Client: The target is a putative redox protein, a regulator of disulfide bond formation, from Caldisphaera lagunensis.

Target sequence: MLNTYKLVYLLNEKVENLSELPPLPPAKILSKSSEGMIVFISNPEFSIKVGERNDKDRGFPTPLEVFVSSLAACETITFKAIAKNMLNVIPEVSTEIDGNFEWGKGLRSVNILMKVKGLKEEDANIIFEMTKNTCPVYVTVKNSGAEIKEKLIVE

Starting minibinder: MSRSYDEYLRALGELREFAISVLKRRGFDKSISAEDFLRYLREEVRRARERARRDPGTESSFLAAFDDDYLDKALRLLARNHEALIEEIERR

Consultant: All structures and binding changes here are computed predictions, not laboratory measurements.

Client: The first step mutates the binder with A64L and A65K in helix 3, neither alanine holding a steady contact, and K73L in helix 4, where lysine lies against target E129 and M130. Is binding tighter or looser?

Consultant: Tighter, by prediction, so this becomes the parent sequence. L73 keeps those neighbors and adds target I126, while K65 reaches target L21. Leucine plausibly suits this greasy patch, though no mutation can claim sole credit.

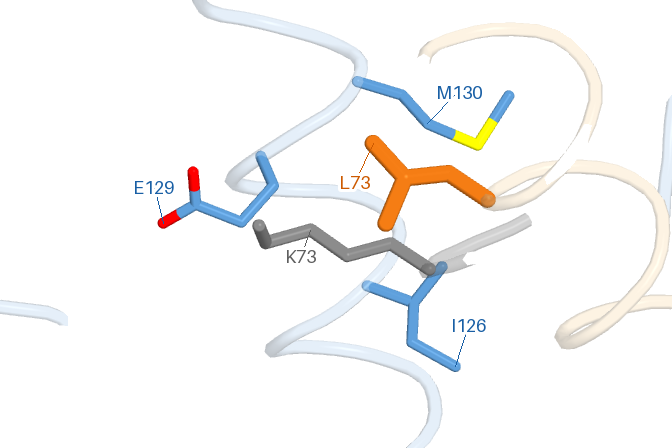
K73L beside target I126, E129 and M130, with the old side chain gray, the new one orange and target residues blue. Dashes in these pictures mark polar contacts in a single prediction; the description keeps to bonds found in a majority of the models.

Client: Could L9M, R10H and L64I boost affinity? In helix 1, L9 rests on target A81 and R10 grazes target N85; L64 has no steady partner.

Consultant: No, predicted binding stays level, and the parent sequence stands. M9 adds target I82, while H10 and I64 make no lasting contact. The extra reach brings no evident benefit.

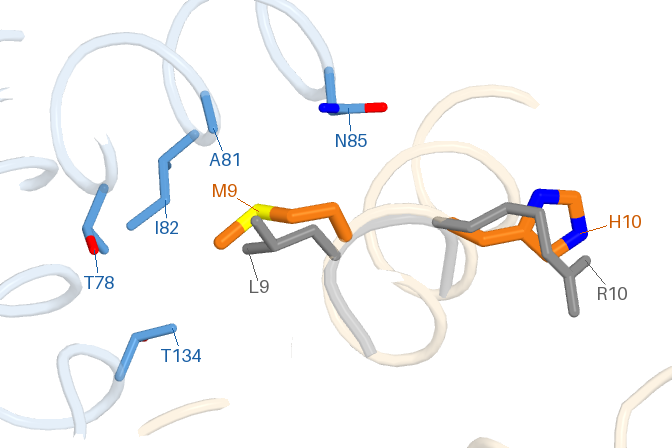
L9M and R10H near target A81, I82 and N85, with the old binder overlaid on the new pose.

Client: Do Y8F, L12Y and Y70E lose or gain affinity? In helix 1, Y8 touches target L21 and T134, and L12 touches target I82, M86 and M130. Y70, in helix 4, meets target M130 and N133 and hydrogen-bonds to T134.

Consultant: They lose predicted affinity and are dropped. The binder shifts. Y12 bonds to target T134, but F8 only brushes it and E70 retains just target N133. Lost packing may outweigh the new bond.

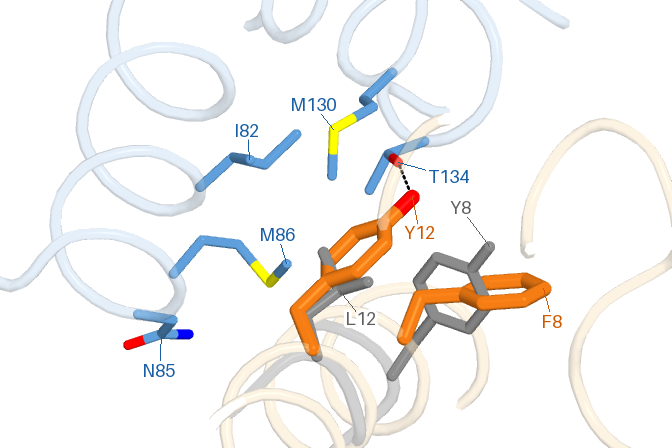
L12Y and Y8F near target I82, M86, M130 and T134, with the old binder overlaid on the new pose.

Client: Could S4E and L78F cost the binder some grip? S4, in helix 1, skims target L24 and P25; L78, in helix 4, sits against target M86.

Consultant: Yes, the modelled grip loosens greatly, so neither stays. E4 has no steady contact, and F78 still meets target M86. The ring may fit poorly, but the contacts don't explain so large a loss.

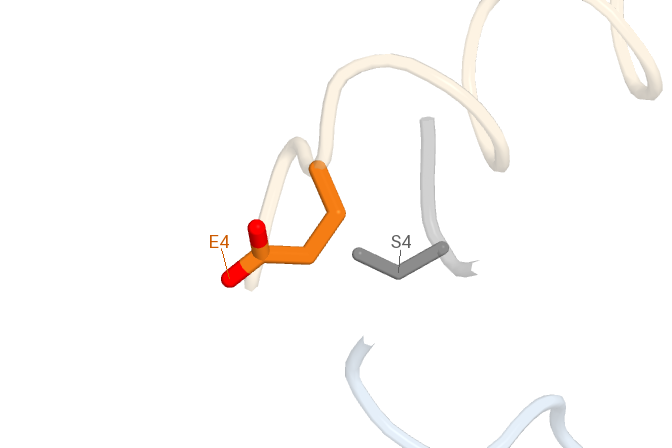
S4E, with the old binder overlaid on the new pose and no target residue close enough to draw.

Client: Is binding tighter or looser with E7L, L64I and R80N? E7 and L64 lack steady contacts, while R80, in helix 4, forms salt bridges with target E122 and D123.

Consultant: Neither; predicted affinity matches the parent sequence, which stays. L7 meets target P22, and I64 grazes target S19. N80 hydrogen-bonds to both acids and makes a backbone bond with target K120, perhaps compensating for the salt bridges.

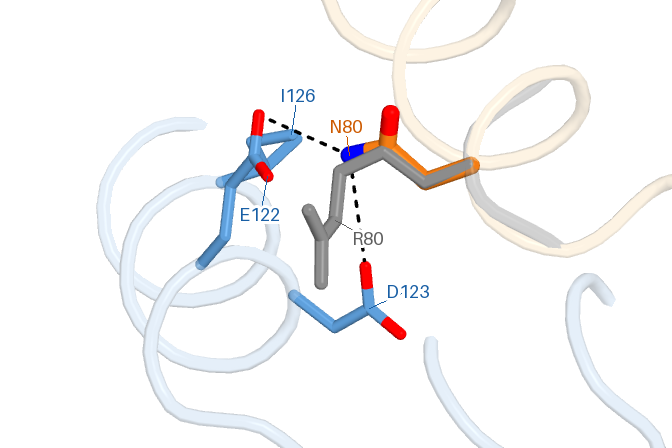
R80N beside target E122, D123 and I126, with the old binder overlaid on the new pose.

Client: Could L9Q, D69E, Y70N and A74G boost binding? L9 touches target A81. In helix 4, D69 has no steady partner, Y70 contacts target M130, N133 and T134, and A74 brushes target M86 and M130.

Consultant: Yes, binding is expected to improve, giving a new parent sequence. Q9 hydrogen-bonds to target N85, E69 to N133, and N70 to N133 and T134, while G74 remains marginal. Binder Y5 loses its bond to target T78. Matching the target's polar side chains probably helps, though the contributions can't be separated.

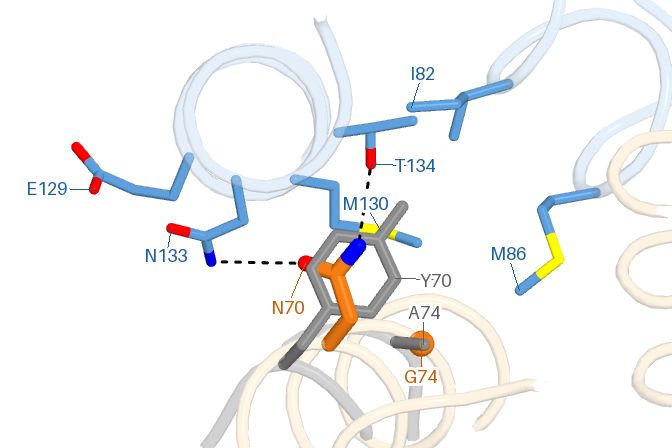
Y70N and A74G near target M86, M130, N133 and T134.

Client: Do L12F, R49N, D67Q and G74N lose or gain affinity? L12 now contacts target I82, N85 and M86, and G74 skims target M86 and M130. Helix 2's R49 and loop residue D67 have no steady contacts.

Consultant: They lose much predicted affinity and are discarded. F12 and N74 both press on target M86 and M130, the binder shifts, and its N70 leaves target M130. Crowding is plausible, as the earlier aromatic at binder position 12 also accompanied a shift.

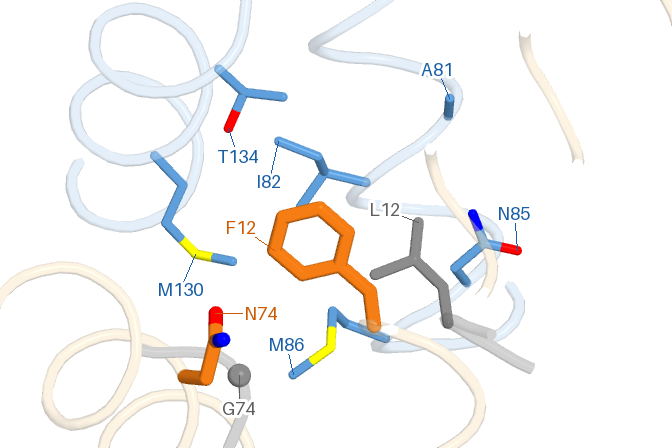
L12F and G74N near target I82, M86, M130 and T134.

Client: Could R49I, E69Q and L78K cost some grip? R49 has no steady contact, E69 bonds to target N133, and L78 leans on target M86.

Consultant: Yes, the predicted grip loosens sharply, so the parent sequence stays. Q69 touches target N133 without bonding. K78 bonds to target M86's backbone, while binder R16 loses that bond and the pose moves. Lysine may be a poor substitute beside a nonpolar methionine.

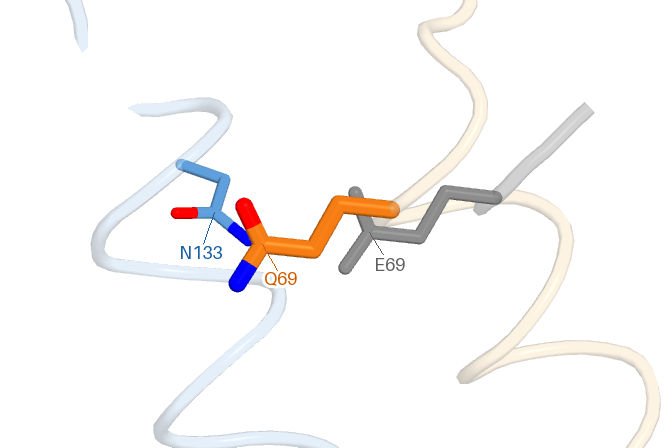
E69Q beside target N133.

Client: Is binding tighter or looser with Y5F and G13A in helix 1? Y5 only brushes target L24, I77, T78 and A81, and G13 grazes target N85.

Consultant: Tighter in the prediction, and this becomes the parent sequence. F5 settles against target I77 and A81, while A13 still grazes N85. Shedding a hydroxyl that no longer has a target partner may improve packing, and alanine may steady the helix.

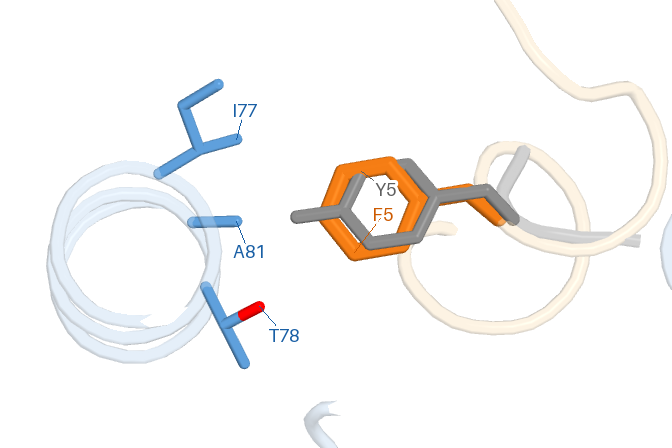
Y5F beside target I77, T78 and A81.

Client: Could R53T, D68L, N70W and N81I boost affinity? R53, in helix 2, lacks steady contacts. In helix 4, D68 touches target N17, N70 bonds to target N133 and T134, and N81 touches target L87 and bonds to D123.

Consultant: No, predicted binding falls steeply, and none is kept. L68 moves to target V15, W70 loses the bond to target N133, and I81 cannot bond to target D123. Giving up those polar pairings probably hurts.

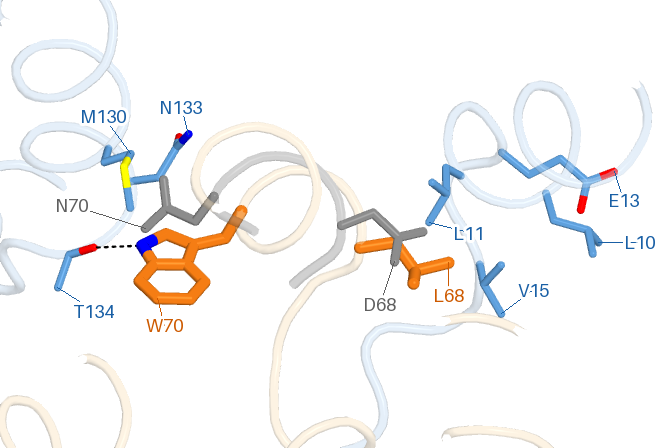
N70W and D68L near target V15, M130, N133 and T134.

Client: Do Y8M, K65L, D67Y and R76K lose or gain affinity? Y8 touches target L21 and bonds to T134; K65 touches target L21 and makes a backbone bond with S19. D67 skims target N17 and S19, and helix 4's R76 skims target I126.

Consultant: Neither gain nor loss is predicted, so the parent sequence stands. The pose shifts, M8 keeps only target T134, and L65 just brushes target L21. Binder L15 now packs against target M86, perhaps offsetting the losses.

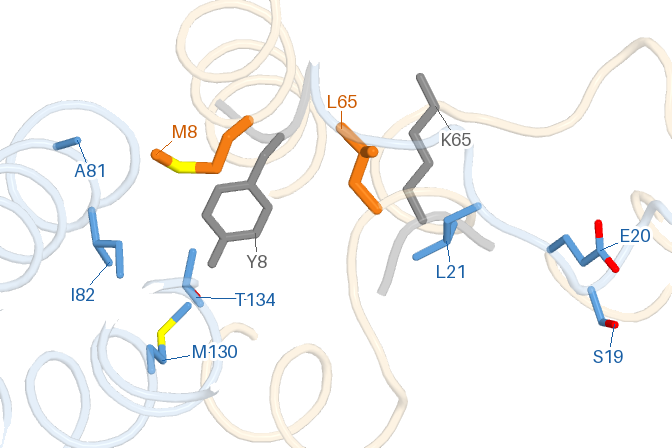
Y8M and K65L near target S19, L21 and T134.

Client: Could F66W, L78V and N81Y cost some grip? Loop residue F66 grazes target S19, L78 touches target M86, and N81 meets target L87 and D123.

Consultant: Yes, the computed grip weakens greatly, and they are dropped. W66 reaches target M130 and Y81 preserves the bond to D123, but V78 scarcely reaches M86. Every replacement of binder L78 accompanies a large loss, suggesting leucine's shape matters, though it never changes alone.

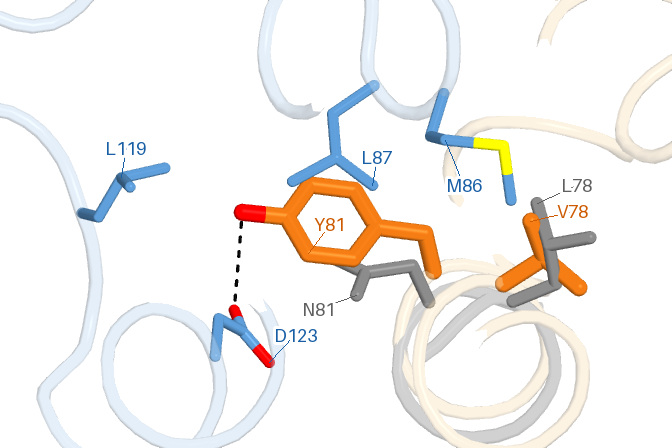
N81Y and L78V near target M86, L87 and D123.

Client: Is binding tighter or looser with F5Y, D67H, L73Y and L77W? F5 touches target I77 and A81, D67 skims target N17 and S19, and L73 touches target I126, E129 and M130. L77, in helix 4, nestles among target M86, L87, D123, I126 and I127.

Consultant: Far looser, by prediction, so the parent sequence stays. No reliable bound arrangement emerges, leaving the new contacts unknown. Large rings at binder positions 73 and 77 may overfill space that suits leucine.

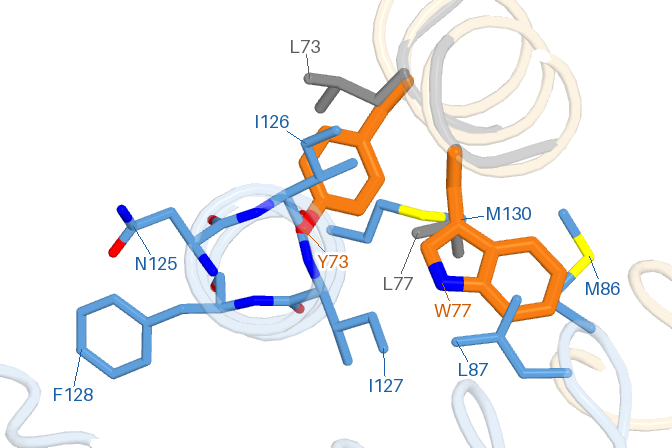
L77W and L73Y near target M86, L87, I126, I127 and M130, with the variant overlaid on the earlier design's pose.

Client: Could Q9L, D68E, E69D and N70Y boost binding? Q9 bonds to target N85, D68 touches target N17, and E69 and N70 both bond to target N133.

Consultant: No, predicted binding drops a long way, and the set is discarded. The bonds to target N85 and N133 vanish, with E68 and D69 making no steady contact. This largely reverses the earlier polar mutations, supporting their value as a group.

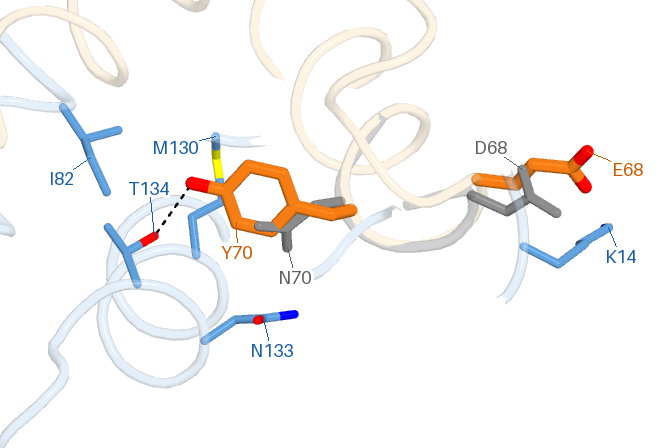
N70Y and D68E near target K14, M130, N133 and T134, with the old binder overlaid on the new pose.

Client: Do L15Q and L77F lose or gain affinity? L15, in helix 1, brushes target M86, and L77 fills the hollow around target L87, I126 and I127.

Consultant: They lose much predicted affinity, so neither stays. Q15 meets target M86 and F77 keeps leucine's neighbors, but binder L64, D68 and N70 lose contacts elsewhere. The ring may wedge the surfaces apart, or glutamine may suit methionine poorly.

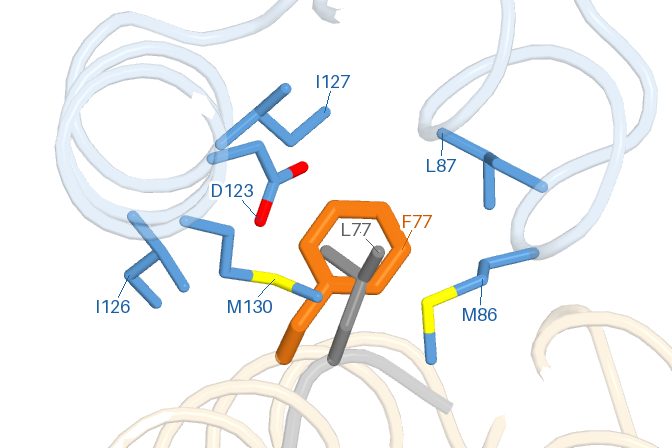
L77F among target M86, L87, D123, I126, I127 and M130.

Client: Could S61A and F66I cost some grip? S61, in helix 3, has no steady contact, and F66 grazes target S19.

Consultant: No, the modelled grip holds as before, and the parent sequence remains. A61 stays uninvolved and I66 skims target L21. Gains and losses along binder helix 1 may cancel out.

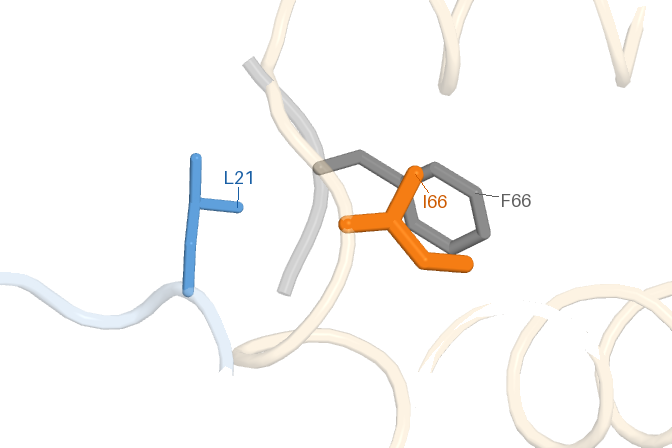
F66I beside target L21.

Client: Which design is best overall?

Consultant: The one carrying A64L, A65K, K73L, L9Q, D69E, Y70N, A74G, Y5F and G13A, predicted to bind far better than the starting design.

Final sequence: MSRSFDEYQRALAELREFAISVLKRRGFDKSISAEDFLRYLREEVRRARERARRDPGTESSFLLKFDDENLDLGLRLLARNHEALIEEIERR

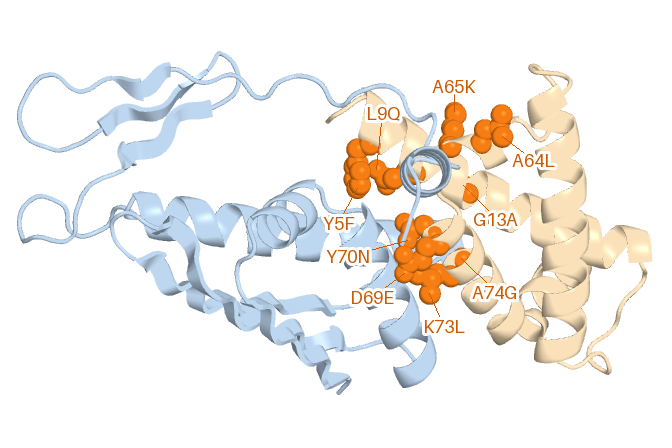
The final complex, with the target pale blue, the binder pale orange and side chains that differ from the start as orange spheres.

Client: What does this target want from a binder?

Consultant: The predictions favor leucines at binder positions 12, 73, 77 and 78 against the nonpolar surface of target I82, M86, L87, I126, I127 and M130, with phenylalanine at binder position 5 over target I77 and A81.

Around that core they favor polar partners: binder Q9 for target N85, E69 and N70 for target N133, N70 also for T134, R16 for target M86's backbone, and N81 for target D123. Binder positions 8, 64 to 66 and 80 appear more tolerant.

They disfavor aromatics at binder positions 12, 70 and 77, replacing L78, and sacrificing the bonds to target N133. Since the mutations come in groups, each preference remains an inference.